The binder, an antibody Fv, covers a mixed surface on a DUF4406 domain-containing protein from Dyadobacter. Helices contribute exposed methionines and acidic side chains, while neighbouring strands and loops offer further charges and accessible backbone.

Target sequence: MKKIYISGKITGVPIEQARAKFAEAERILMCSGMDPVNPMKNGLPETASWKEHMVEDIEMLLDCQAILMLSCWRTSKGAKIKKAIAEQMGMEILTFKERNIDQKNSGAIRQS

Starting binder: VH: QVQLVQSGAEVKKPGSSVKVSCKASGGTFSDDSIIWVRQAPGQGLEWMGRIWNVNGIANYAQKFQGRVTITADKSTTTAYMELSSLRSEDTAVYYCARDRRDNYTYALEDWGQGTLVTVSS VL: DIQMTQSPSTLSASVGDRVTITCRASQSVGLLLAWYQQKPGKAPKLLIYKASKLQSGVPSRFSGSGSGTEFTLTISSLQPDDFATYYCQQSFSLPWTFGQGTKLEIK

In silico complex, binder last:
Amino acid sequence: MKKIYISGKITGVPIEQARAKFAEAERILMCSGMDPVNPMKNGLPETASWKEHMVEDIEMLLDCQAILMLSCWRTSKGAKIKKAIAEQMGMEILTFKERNIDQKNSGAIRQS
Amino acid sequence: QVQLVQSGAEVKKPGSSVKVSCKASGGTFSDDSIIWVRQAPGQGLEWMGRIWNVNGIANYAQKFQGRVTITADKSTTTAYMELSSLRSEDTAVYYCARDRRDNYTYALEDWGQGTLVTVSS
Amino acid sequence: DIQMTQSPSTLSASVGDRVTITCRASQSVGLLLAWYQQKPGKAPKLLIYKASKLQSGVPSRFSGSGSGTEFTLTISSLQPDDFATYYCQQSFSLPWTFGQGTKLEIK
């Protein structure tokens, strides 16, 4: 069962909205038997700089086997950079639609 | 510092079930995952399963699938592991341990004291 | 599942010795390896996480190194309190698997 880094927009989003979006991604991965890694839980204070977040988040990403791109990633400089790193490292690049259908090999993914 | 306190030792007959509790104090229970590991006498450590405390989703080792049920109660900050259809080879010390998800060490920092389950007829 | 193999199974040493225990993974686990100490009748105690990071409260004579498939735990100067069984554990992929253990005995 794979360790999956969750990537999406955090900067410029109300913090509770970002937390909720990443928590929902965690729940879906947990239901699928995966091991989610959530950058909203990187141990840094909310006041930490973008640079401090990127350094910690890249370390967390490099511990994973795959990256899950949330739909908001296209408007996030950080998410784009992490996607590029994952591509160069040969990590699997996932989205929920493809993941929910293909990765089960047993059919539909159940909501919990 | 999180403390994990487990229920006391049990002696069981083959074919029965056992339910071991693991009460957490300190820390943020709902942010954690509780992992269950057992150790047969004179043997190593064996991973049984995990529960995500936030939503009650559990994952089990294939060896125990169908016999083990892991649950959590956020209101009492207590996780439970129930093993059914007990056999003599299930005699072991059962541990709960905390997999912290607000700081990714990827290790088991906090352990319960262990619960000896003896299965004999 | 990722198999973790420790060597040696038993190690005899004297107080003051430098000892090394090795752990090999059946496939790469990156840096996601932990070391535990267990004494009879007690739960395992975390010593090292992420291959080389010392857990809070653990004496500095303990150190870890390695990456990928091969890892070592080193005790630079063995103390009487260090006679115990040692386990490695990978956290790269579920299920998280343990080595079979290394029993460190007084010579």

All structures and effects described here are computed, and none is confirmed by experiment. Heavy- and light-chain residues carry the prefixes H: and L:, target residues carry none, and numbering is sequential along each chain. Each variant is compared with the parent sequence, the best design up to that point.

H:R50K/H:Y106K/L:F92E greatly weakens predicted binding, leaving no reliably modelled complex. In the parent, H:Arg50 forms a salt bridge with Asp35, H:Tyr106 lies against Lys3 and Asp63, and L:Phe92 rests on Gln65. Exchanging two aromatic rings for charges may be costly, but the three effects cannot be separated.

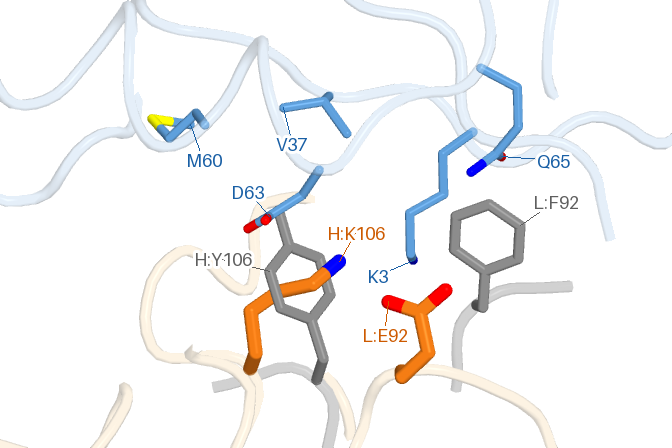
H:Y106K and L:F92E near Lys3, Asp63 and Gln65, with old side chains gray, new ones orange and target residues blue. In every panel, a dashed line is a polar contact in that particular model; the discussion ignores those that don't recur across predictions.

The H:I57V/H:N103G/L:G30R variant looks like a better binder in the prediction and becomes the parent. H:Gly103 makes a backbone-to-backbone hydrogen bond with Lys41, which the asparagine only grazed. L:Arg30 reaches the backbone of Leu62 and Cys64, where glycine had no lasting contact. H:Val57 loosens its hold on Met30 and Cys31, while H:Val54 settles against Met30. The new hydrogen bonds plausibly account for the gain.

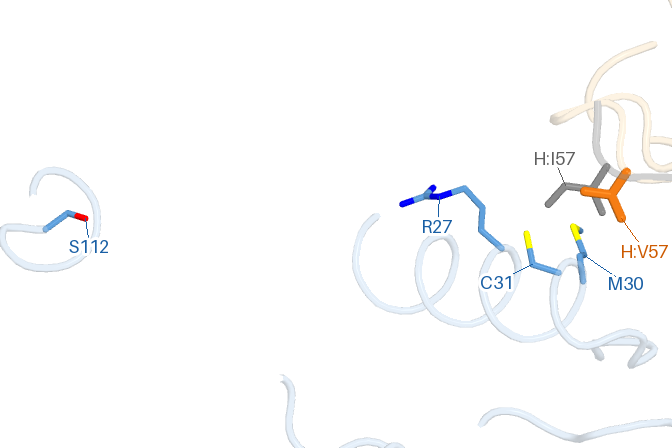
H:I57V beside Arg27, Met30 and Cys31.

L:S91T probably makes no real difference to predicted affinity, and serine stays. The hydrogen bond to Lys3 uses the binder's backbone and survives. The L:Lys50–Asp63 salt bridge and the L:Phe92 backbone bond to Gln65 disappear at no evident cost.

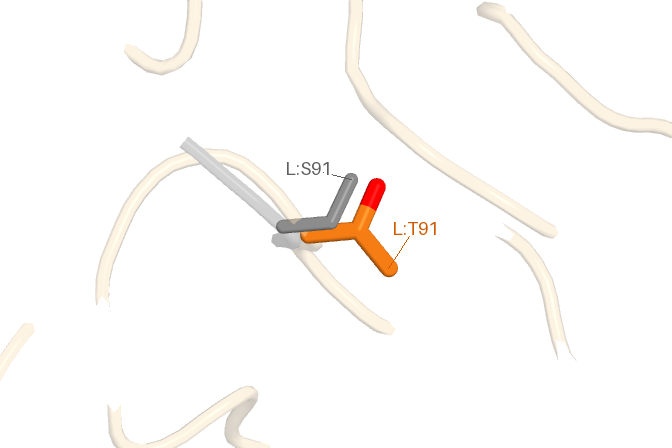
L:S91T, with no target residue near enough to be drawn.

Under H:Y104L, predicted affinity goes down. The tyrosine, in CDR-H3, spans Val37, Lys41 and Met60 and hydrogen-bonds to the Asn38 backbone. Leucine keeps only Val37, and the L:Lys50–Asp63 bridge also goes. The site appears to need both a broad ring and a polar tip.

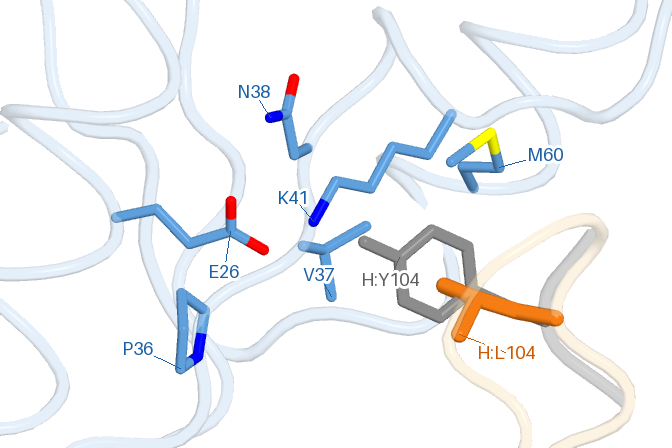
H:Y104L among Val37, Asn38, Lys41 and Met60.

H:R101K sharply weakens modelled binding. Arginine pairs with Asp35 and hydrogen-bonds to the Pro36 backbone, whereas lysine merely brushes Lys41. The binder shifts, losing the bonds from H:Gly103 and H:Tyr104. Charge alone seems insufficient without the reach and multiple donors of the guanidinium group.

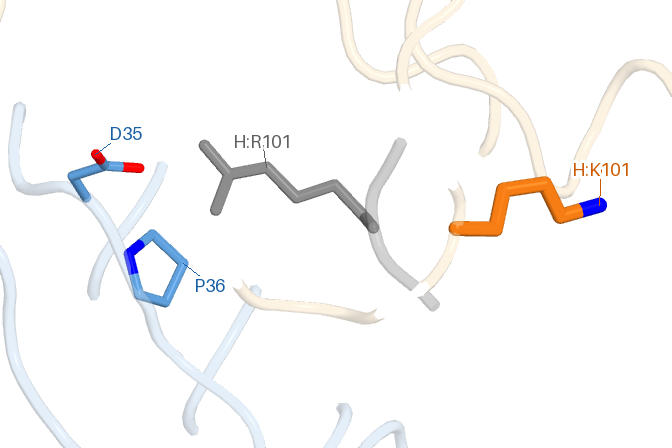
H:R101K beside Asp35 and Pro36.

The H:W52I/H:D102I/L:F92Y variant is predicted to bind less well than the parent. H:Ile52 keeps the tryptophan's contact with Met30 but not with Pro36. H:Ile102 leans on Lys41, which aspartate hardly reached, and L:Tyr92 stays against Gln65 without the backbone hydrogen bond. No single replacement can be blamed.

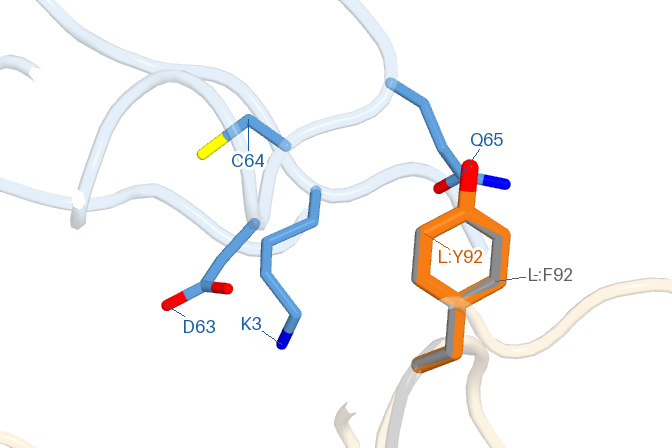
L:F92Y near Lys3, Asp63 and Gln65.

H:R101I/H:Y106V/L:G30R's light-chain site comes up again in H:R101I/H:Y106V/L:R30I, which probably brings a large loss in computed affinity. No dependable arrangement emerges. These aliphatic side chains cannot reproduce the polar bonds of H:Arg101 to Asp35 and Pro36 or of L:Arg30 to Leu62 and Cys64, and valine offers Lys3 and Asp63 less surface than tyrosine.

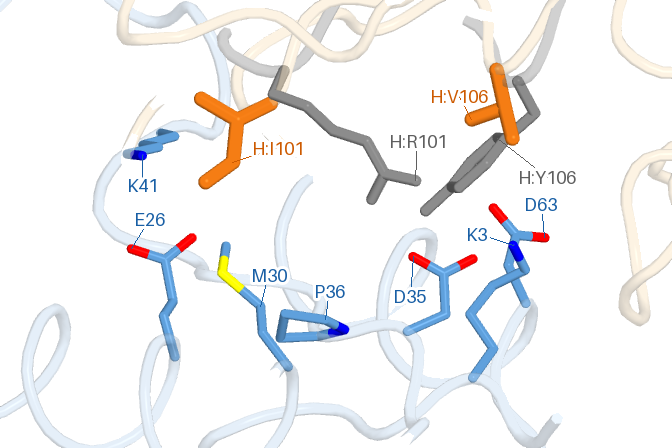
H:R101I and H:Y106V laid onto the parent's pose, near Lys3, Asp35, Pro36 and Asp63.

Under H:A107Y/L:S91R/L:F92Y, expected affinity falls steeply, and the binder cannot be placed with confidence. H:Ala107 had no stable target contact, while L:Ser91 and L:Phe92 bonded through their backbones to Lys3 and Gln65. Added bulk may crowd the loops, and arginine may repel Lys3, though neither explanation is tested alone.

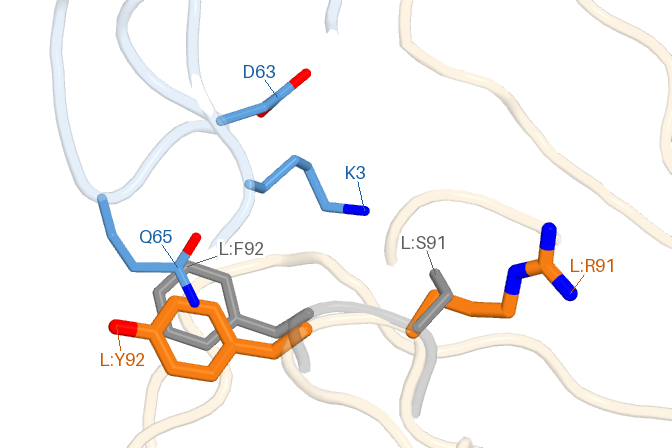
L:F92Y and L:S91R laid onto the parent's pose, near Lys3, Asp63 and Gln65.

H:R101K/H:Y106F/L:L94Y severely weakens predicted binding. The Fv docks differently: H:Lys101 drifts toward Glu16 and Arg19, H:Phe106 leaves Lys3 and Asp63 for Arg19, Met40 and Lys41, and L:Tyr94 moves from Met1 to Glu26 and Met30. H:R101K is damaging by itself, so little can be concluded about its companions.

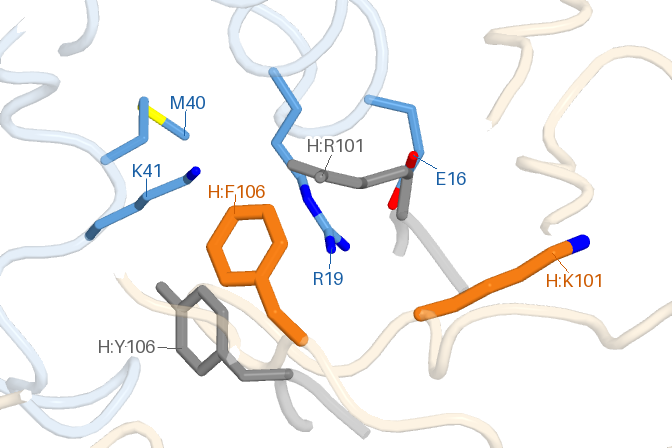
H:Y106F and H:R101K near Glu16, Arg19, Met40 and Lys41, with the old binder laid onto the new pose.

The L:F92L variant looks neither better nor worse in the model, and phenylalanine is retained. Leucine still rests on Gln65, although the backbone hydrogen bond lapses. An aromatic ring seems optional here.

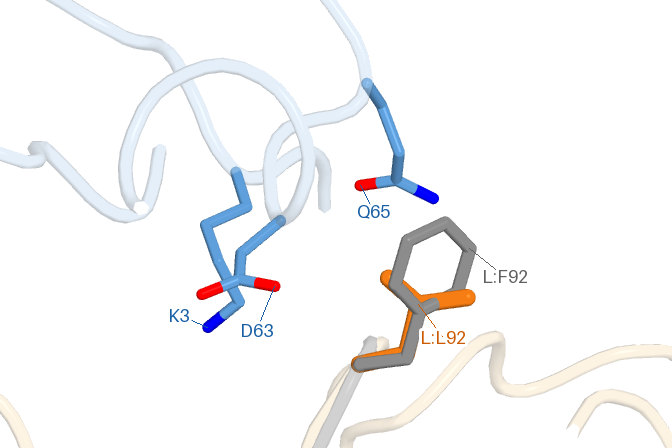
L:F92L near Lys3, Asp63 and Gln65.

H:W52L gives a probable gain in predicted affinity and is carried forward. This CDR-H2 position keeps Met30 and trades Pro36 for Glu26. H:Arg50 now lies against Met30 and bonds to the Met34 backbone, and H:Asn55 meets Arg27. The smaller side chain may let the loop seat more closely, outweighing the lost H:Val54 contact and the salt bridges of L:Lys50 to Asp63 and L:Lys53 to Glu59.

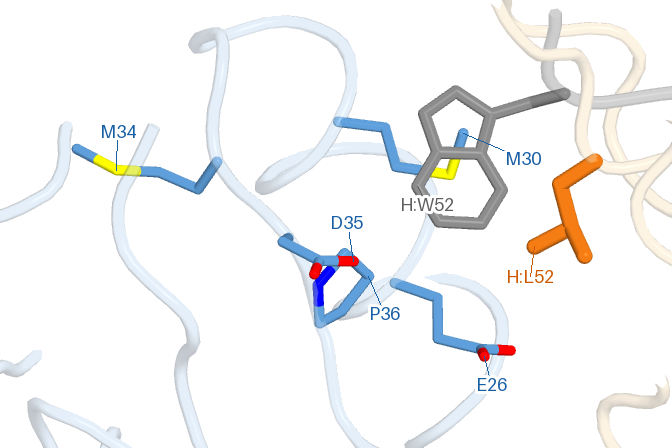
H:W52L among Glu26, Met30, Met34 and Pro36.

Under H:S33Y, computed affinity goes down. Serine, in CDR-H1, had no steady contact, and tyrosine reaches Met30. However, H:Arg50 loses Met30, L:Ser93 loses its bond to the Met1 backbone, and H:Arg101 switches from Asp35 to Glu26, close to the like-charged Lys41. In this background, the new contact apparently fails to repay the rearrangement.

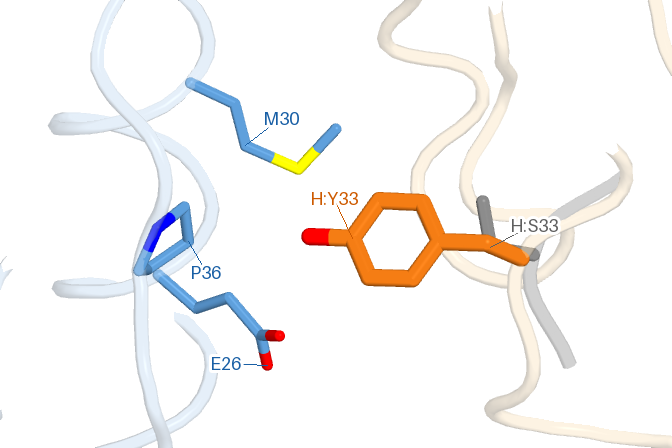
H:S33Y beside Glu26, Met30 and Pro36.

H:T28S/H:S33Y/H:D102K has no clear effect on predicted binding and is not adopted. H:Tyr33 again takes Met30 from H:Arg50, and H:Arg101 loses its Pro36 bond. Position H:28 stays out of contact, and H:Lys102 only skims Gly43. The companions seem to offset the tyrosine's cost, but the contacts do not show how.

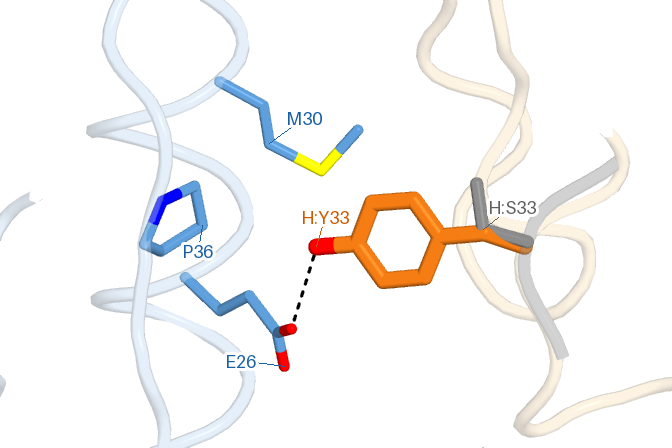
H:S33Y, as part of the triple replacement, near Glu26, Met30 and Pro36.

The H:R101Y variant looks like a far worse binder in the prediction. Tyrosine keeps the Pro36 hydrogen bond, adds one to Glu26 and lies against Glu26 and Lys41. Yet it cannot form the Asp35 salt bridge, and H:Arg50 loses its Met34 bond. Together with the lysine result, this suggests that both the charge and the shape of arginine matter.

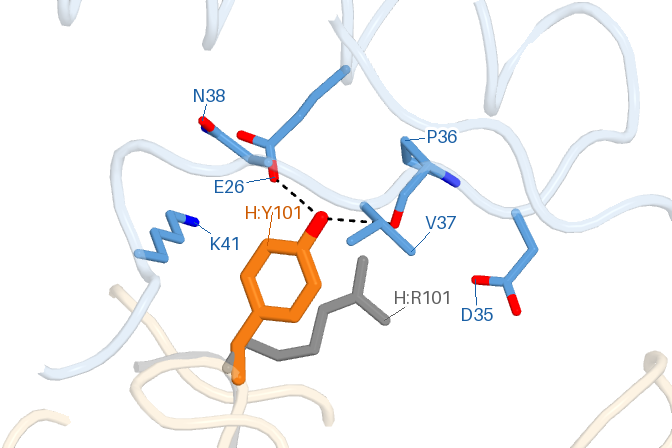
H:R101Y among Glu26, Asp35, Pro36 and Lys41.

H:R50G/H:N59L/H:Y106V probably causes a major loss of modelled affinity. H:Gly50 abandons Met30, Met34 and Asp35, and H:Val106 no longer reaches Lys3 or Asp63. H:Leu59 touches Met30 and Gly33 but gives up the asparagine's Met1 contact and its bond to the Met30 backbone. H:Tyr104 also releases Asn38 and Lys41, so the damage is widespread.

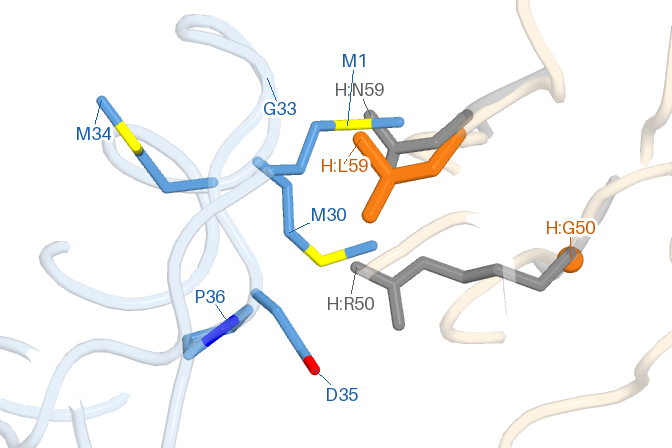
H:N59L and H:R50G near Met1, Met30, Gly33 and Asp35.

Under H:S33Y/H:N53P/H:D102K, predicted affinity goes up, and this variant becomes the parent. H:Tyr33 covers Met30 in place of H:Arg50, H:Lys102 settles against Gly43, and H:Asp31 gains a salt bridge with Lys41. H:Arg101 leaves Asp35 and Pro36 for Glu26, again near Lys41, whose charge H:Asp31 may now help balance. H:Pro53, like the asparagine before it, makes no stable target contact but could stiffen CDR-H2. Since H:S33Y alone is unfavorable, the benefit depends on its companions.

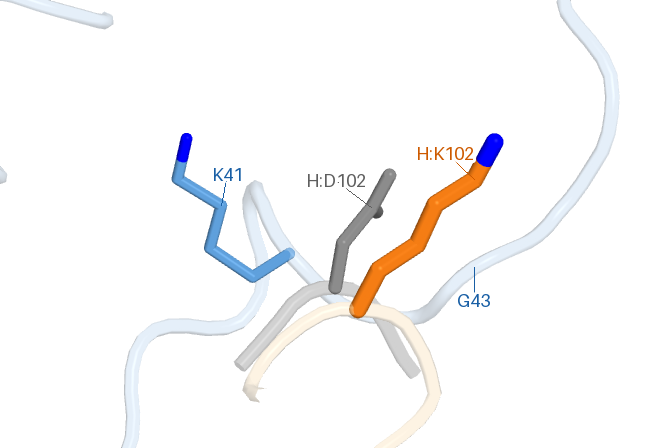
H:D102K beside Lys41 and Gly43.

H:K102R leaves predicted binding essentially unchanged, and lysine stays. Arginine only brushes Lys41 and Gly43, and H:Tyr106 loses Asp63. Either long, basic side chain appears acceptable here.

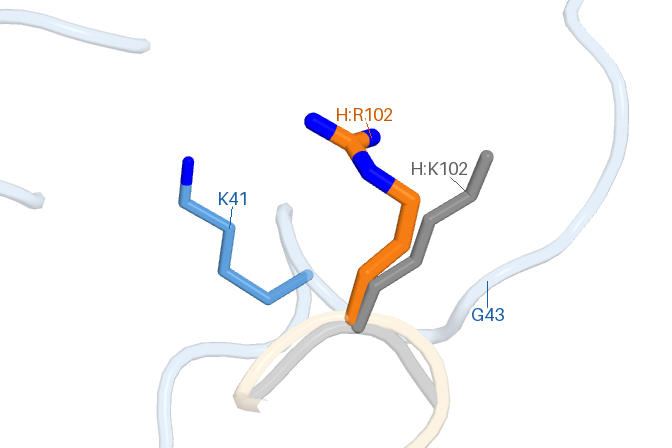
H:K102R beside Lys41 and Gly43.

The H:Y33L/H:K102P/H:G103P variant is expected to bind far less well than the parent, and it yields no trustworthy complex. It removes the ring on Met30 and the lysine on Gly43. Proline also lacks the amide hydrogen that H:Gly103 can offer the Lys41 backbone, and consecutive prolines may distort CDR-H3.

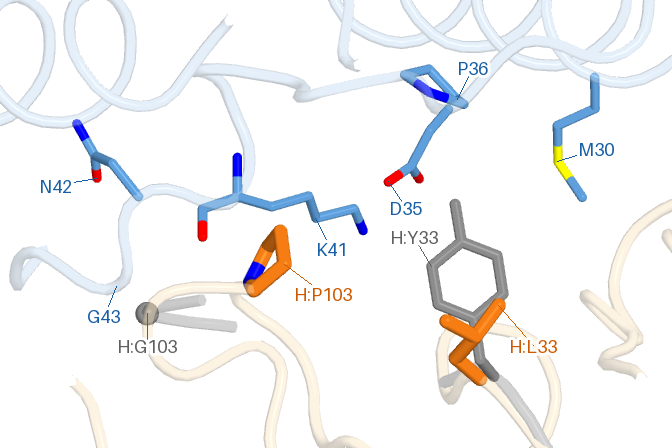
H:G103P and H:Y33L laid onto the parent's pose, near Met30, Pro36 and Lys41.

The best design overall carries H:S33Y/H:W52L/H:N53P/H:I57V/H:D102K/H:N103G/L:G30R. Its interface is modelled with confidence, and it is predicted to bind far better than the starting Fv.

Final binder: VH: QVQLVQSGAEVKKPGSSVKVSCKASGGTFSDDYIIWVRQAPGQGLEWMGRILPVNGVANYAQKFQGRVTITADKSTTTAYMELSSLRSEDTAVYYCARDRRKGYTYALEDWGQGTLVTVSS VL: DIQMTQSPSTLSASVGDRVTITCRASQSVRLLLAWYQQKPGKAPKLLIYKASKLQSGVPSRFSGSGSGTEFTLTISSLQPDDFATYYCQQSFSLPWTFGQGTKLEIK

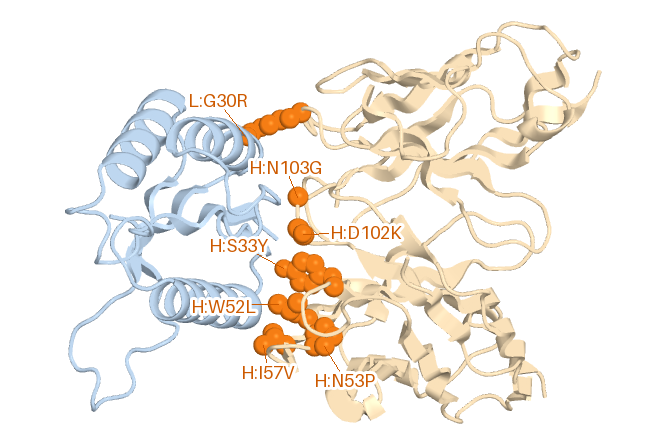
The final complex, with the target pale blue, the binder pale orange and side chains that differ from the start as orange spheres.

The predictions favor a binder that surrounds Met30 with nonpolar surface, pairs with nearby acids and hydrogen-bonds to exposed backbone. The best single-replacement evidence supports arginine at H:101, facing Asp35 or Glu26, tyrosine at H:104, spanning Val37, Asn38, Lys41 and Met60, and leucine over tryptophan at H:52. Evidence from combined replacements favors keeping H:Arg50 on Asp35, H:Asn59 on the Met30 backbone and H:Tyr106 on Lys3 and Asp63, along with H:Gly103 and L:Arg30 for their bonds to target backbone. H:Tyr33 is favored only in company with H:Pro53 and H:Lys102.

The models tolerate threonine at L:91, leucine at L:92 and arginine at H:102. They disfavor every tested substitute for H:Arg101 and leucine at H:104, as well as combinations that strip the ring from H:106, add bulk at H:107 and L:91, or put prolines at H:102 and H:103.